Target: casein kinase II subunit beta from Saccharomycetales (possibly a single domain of it).

Target sequence: MNISNDLESNSSEEMDSWISQYCSIFGHDYFVEVAPEFIEDDFNLTGLSSVVPFYREALDVILDLEPEVPIKVSNVPLVEHAAQLLYGLIHARFILTKQGYHLMAEKYEQKVFGTCPRYYCEGMRLIPIGRYDQTGIETVRLYCPCCNDIYLPSSSRYLNIDGAFFGTSFAGLFIKMFPEIERQCQQRLNKQYELKLFGFRINERAASGPRMKWLRQVPRTKEEIEEFDKCEFELPQDDYREDTERDEHDGSESVMSIAQEEEEQ

Starting nanobody, numbered sequentially along the chain: EVQLVESGGGLVQPGGSLRLSCAASGFFFFLYSMSWVRQAPGKGLEWIGRILPFGITKYNPSLQSLVTISRDNSKNTLYLQMNSLRAEDTATYYCARPKGRRSTELAYWGQGTTVTVSS

All structures and binding outcomes here were predicted by computation, and none was measured experimentally.

## Design 1: L31->Y and K58->H

Changing L31->Y in CDR1 together with K58->H in CDR2 was predicted to diminish binding greatly. Binder L31 had rested against target V61 and P67, while K58 had no consistent partner. The variant could not be placed reliably on the target, so there were no new contacts to interpret. Tyrosine may have been too bulky for the leucine site, but neither change was tested alone. The starting design remained the baseline.

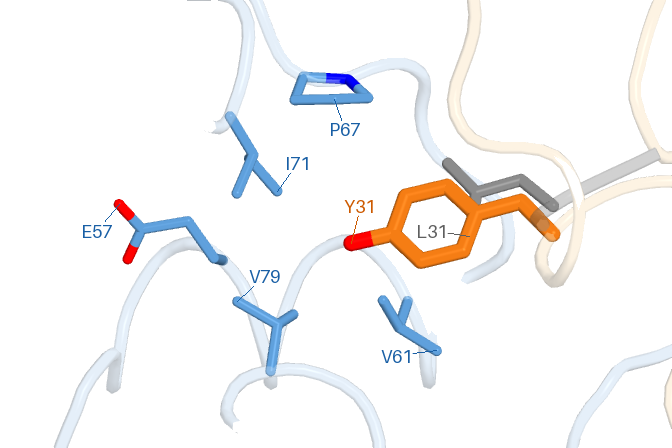
L31->Y, with the old side chain in gray, the new one in orange, and target residues including V61, P67 and I71 in blue. Dashes in these pictures mark polar contacts in a single prediction; the text counts only contacts that most of the models share.

## Design 2: T104->V

With T104->V in CDR3, predicted binding was essentially unchanged. Threonine had contacted target M15. Valine, similar in shape but with a methyl replacing the hydroxyl, contacted both E14 and M15, and binder F30 also reached target V79. The hydroxyl seemed dispensable, but the change was not kept.

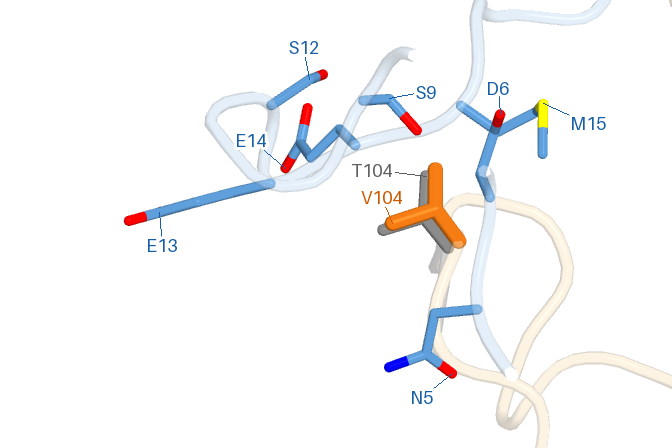
T104->V beside target E13, E14 and M15.

## Design 3: F28->Y

The CDR1 change F28->Y was computed to be strongly favorable. Phenylalanine had lain against P67 and I71 in a target loop. Tyrosine preserved those contacts and added a hydrogen bond to the I71 backbone. Its hydroxyl probably anchored a ring that already suited this nonpolar surface. This design became the baseline.

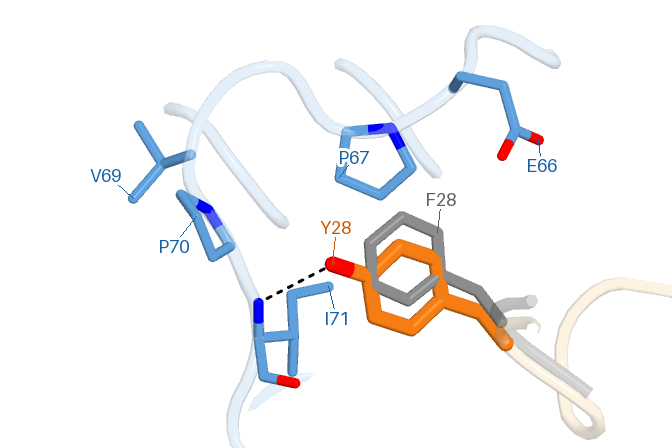
F28->Y with target P67, P70 and I71.

## Design 4: Y28->M

Predicted binding was reduced by Y28->M. Methionine still touched target P67 and I71 and extended to P70, but the hydrogen bond to the I71 backbone disappeared. Elsewhere, binder I56 lost contact with target S24. A flexible chain apparently could not replace a rigid ring bearing a hydrogen-bonding group, and Y28 stayed.

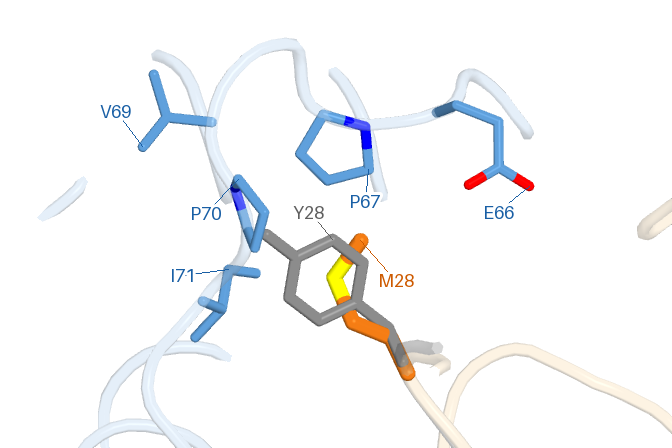
Y28->M near target P67, P70 and I71.

## Design 5: Y28->L and K58->D

The design carrying Y28->L and K58->D was predicted to bind much worse. Leucine kept the contacts with target P67 and I71 but, like methionine, lacked the hydrogen bond. Binder K58 had only grazed target S9, and aspartate found no lasting partner. Losing the tyrosine was a plausible cause, although adding negative charge near an acidic target could also have contributed. Both changes were dropped.

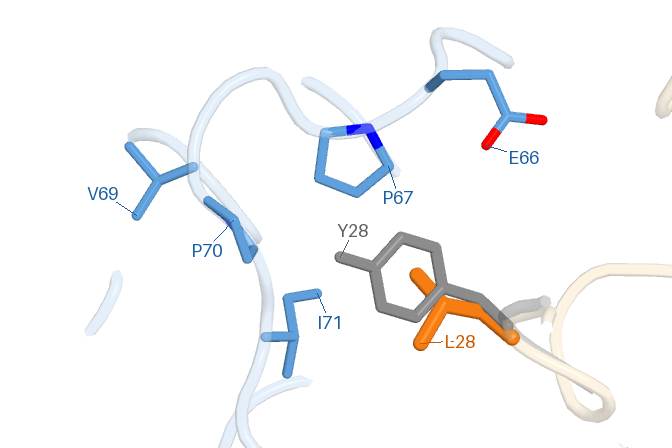
Y28->L alongside target P67 and I71.

## Design 6: P53->S and F54->W

Together, P53->S and F54->W in CDR2 were computed to be highly unfavorable. Proline had made only marginal contact with target Q21, whereas serine hydrogen-bonded to it. Tryptophan retained phenylalanine's contacts with target W18, Q21, Y22 and I25 and added Q84. These added contacts did not explain the loss. Removing proline may have loosened the loop, or the larger ring may have fitted awkwardly. The baseline was retained.

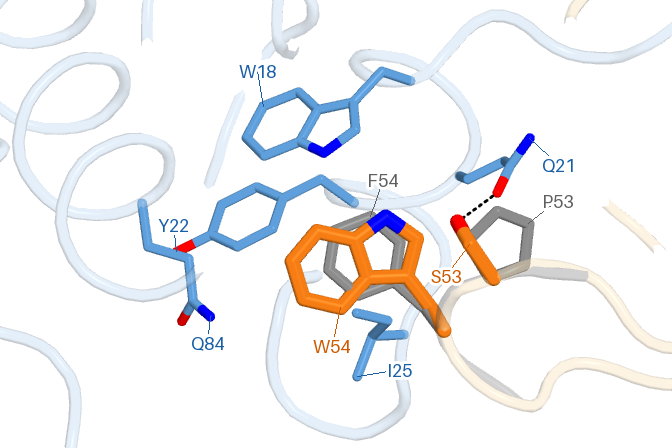
P53->S and F54->W with target W18, Q21, Y22, I25 and Q84.

## Design 7: R102->A

R102->A in CDR3 was predicted to be very harmful. Arginine had formed salt bridges with target E14 and D64, hydrogen-bonded to the M15 backbone, and lain along D16 and S17. Alanine merely brushed M15, and binder L52 lost its own contact with that residue. The long, positive side chain probably tied together acidic loops that lie far apart in the target sequence. R102 was kept.

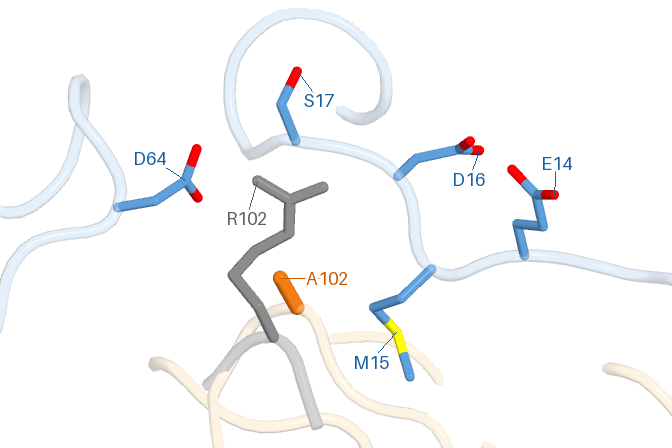
R102->A among target E14, M15, D16, S17 and D64.

## Design 8: F54->L and T104->V

Combining F54->L in CDR2 with T104->V in CDR3 was predicted to boost binding. Leucine covered the same target residues as phenylalanine (W18, Q21, Y22 and I25), and its backbone gained a hydrogen bond to Q21. In this baseline, binder T104 had contacted target E14 and M15 and hydrogen-bonded to the E13 backbone. Valine kept the contacts without that bond.

Since T104->V alone had been neutral in design 2, leucine was the likelier contributor, perhaps by letting CDR2 settle against the target helix. It was never tested alone, however. Both changes joined Y28 in the baseline.

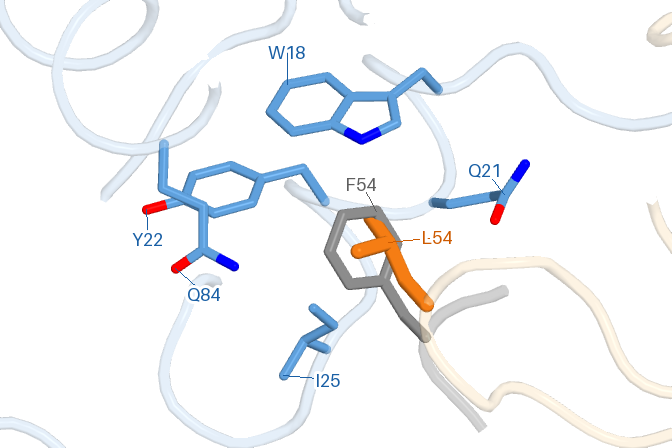
F54->L beside target W18, Q21, Y22 and I25.

## Design 9: V104->M and E105->L

The CDR3 pair V104->M and E105->L left predicted binding about where it was. Methionine added target E13 to valine's contacts with E14 and M15. Binder E105 had lacked a regular partner, and leucine only skimmed target D6 and L7. Meanwhile, binder framework residue W47 lost contact with target L7. Extra hydrophobic bulk seemed to offer little beside this largely polar stretch, and neither change was adopted.

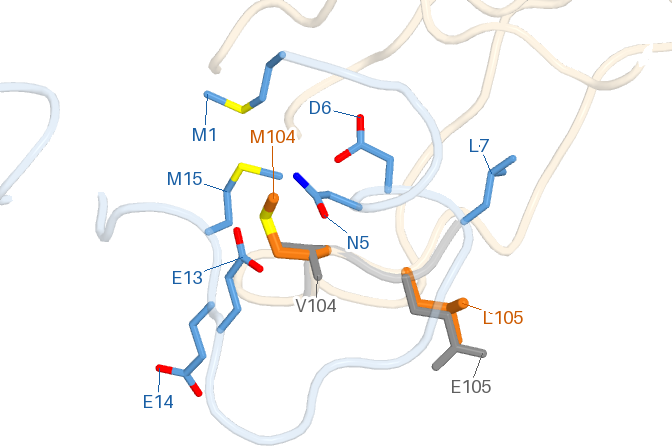
V104->M and E105->L with target D6, L7, E13, E14 and M15.

## Design 10: L54->T

Predicted binding was sharply reduced by L54->T. Threonine still met target Q21 and I25, but the contacts with W18 and Y22 and the hydrogen bond to Q21 were gone. New contacts from binder L45 to target M1 and from binder E105 to target N2 did not compensate. Threonine was probably too short and polar for the aromatic face of this helix, so L54 stayed.

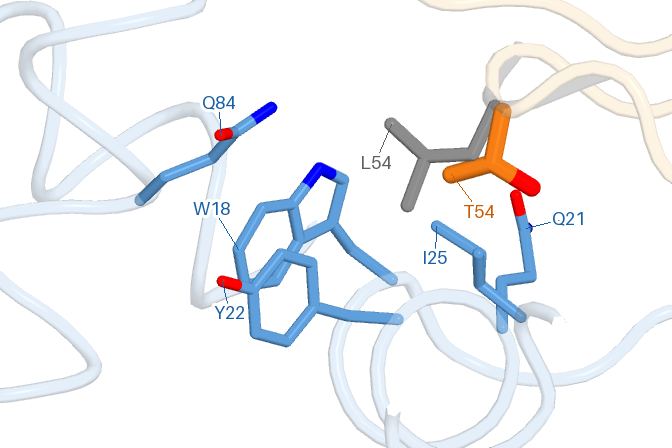
L54->T near target W18, Q21, Y22 and I25.

## Design 11: E105->N

E105->N in CDR3 was predicted to be harmless, with no clear benefit. Neither glutamate nor asparagine engaged the target consistently, although binder R50 gained a salt bridge with target D6. Along with design 9, this suggested that position 105 was tolerant because it contributed little to the interface. The baseline kept E105.

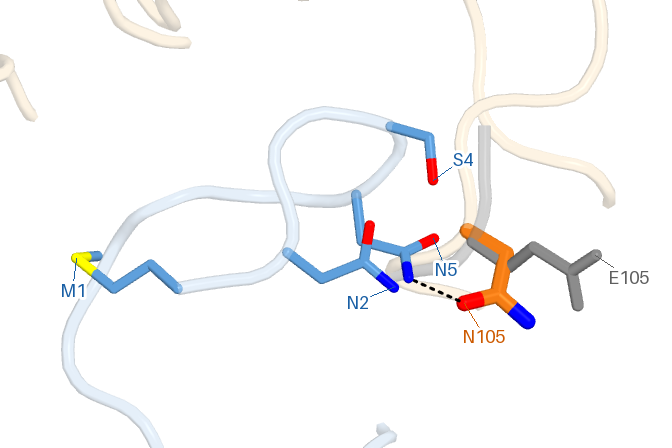
E105->N with target M1, N2, S4 and N5.

## Design 12: R102->S

With R102->S, the nanobody was predicted to bind worse. Serine preserved the backbone-to-backbone hydrogen bond with target M15 but lost arginine's other interactions, including the salt bridges to E14 and D64. The surviving bond may explain why the loss was milder than with alanine, though the two were compared with different baselines. Arginine again stayed.

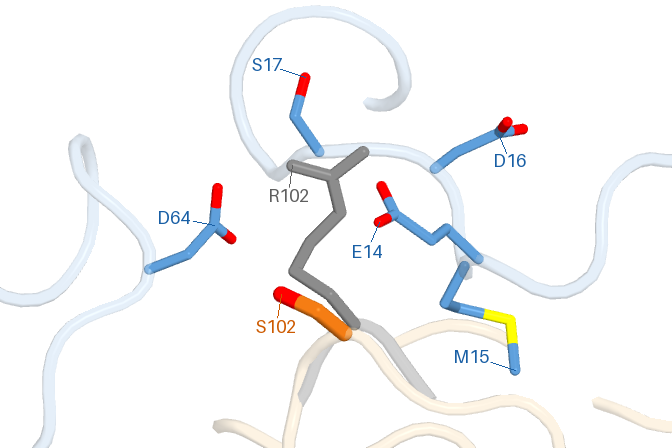
R102->S beside target E14, M15 and D64.

## Design 13: I56->V and R101->A

Pairing I56->V in CDR2 with R101->A in CDR3 was computed to be unfavorable. Isoleucine had leaned on target Q21 and S24, while the shorter valine scarcely reached S24. Arginine had lain against target V61 and D64, formed a salt bridge with D64, and hydrogen-bonded to the backbones of D60, V61 and L65. Alanine had only a glancing contact with target M15, from which binder L52 also disengaged. The arginine network looked like the larger loss, but the two effects could not be separated. Neither change was carried forward.

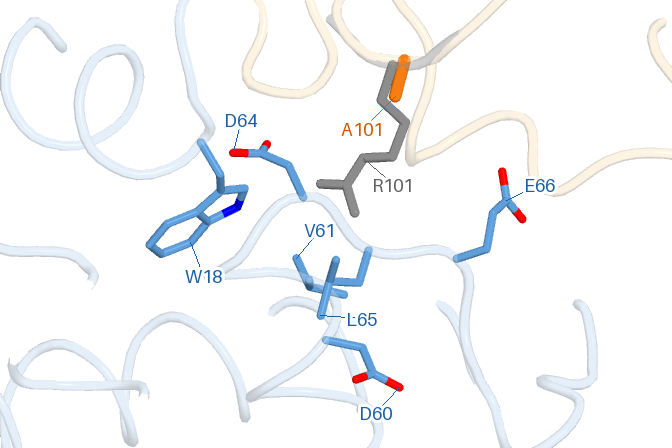
R101->A with target D60, V61, D64 and L65.

## Design 14: L31->M

Predicted binding was roughly unchanged by L31->M in CDR1. Methionine contacted target V61 and P67 just as leucine had, suggesting that either medium-sized hydrophobic side chain suited this patch. The baseline kept L31.

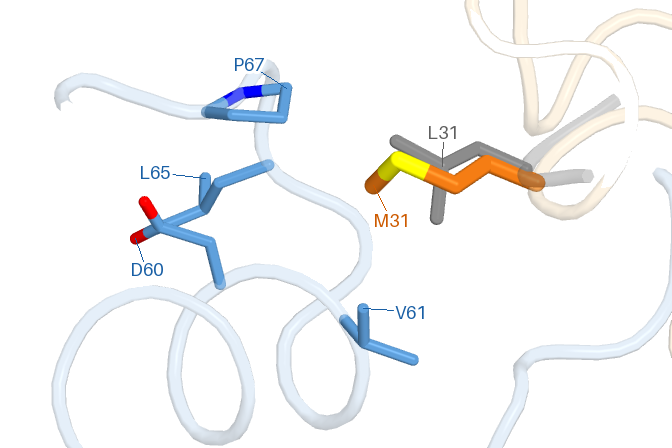
L31->M alongside target D60, V61, L65 and P67.

## Final design

Design 8 ranked best overall. It carried F28->Y, F54->L and T104->V and was predicted, with a confidently modelled interface, to bind much better than the starting nanobody.

Final sequence: EVQLVESGGGLVQPGGSLRLSCAASGFYFFLYSMSWVRQAPGKGLEWIGRILPLGITKYNPSLQSLVTISRDNSKNTLYLQMNSLRAEDTATYYCARPKGRRSVELAYWGQGTTVTVSS

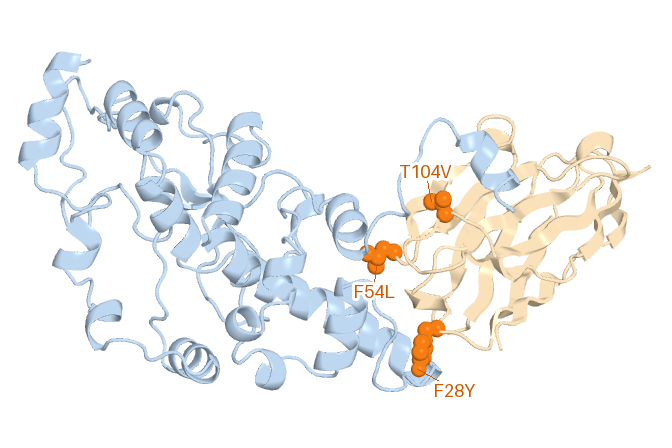
The final complex, with the target in pale blue, the binder in pale orange, and the changed side chains Y28, L54 and V104 as orange spheres.

## What the predictions favored

In CDR1, the predictions favored tyrosine at 28, which combined a ring against target P67 and I71 with a hydrogen bond to the target backbone. Phenylalanine and methionine both ranked lower. Position 31 accepted leucine or methionine against target V61 and P67.

In CDR2, the best design had leucine at 54, a medium-sized hydrophobic residue able to reach target W18 and Y22. Threonine there was strongly disfavored, as was tryptophan combined with P53->S.

In CDR3, the predictions favored arginine at 102, bridging target E14 and D64, over short neutral residues. Keeping binder R101 and I56 was also favored, although they were tested only together. Positions 104 and 105 tolerated the substitutions tried.

Binder F30, Y32, R50, L52 and several framework residues also contacted the target but were never varied, so their preferences remained unknown. Overall, the predictions favored well-fitted hydrophobic side chains, backbone hydrogen bonds and positive charge facing the acidic loops, while larger side chains that simply touched more of the target brought no evident gain.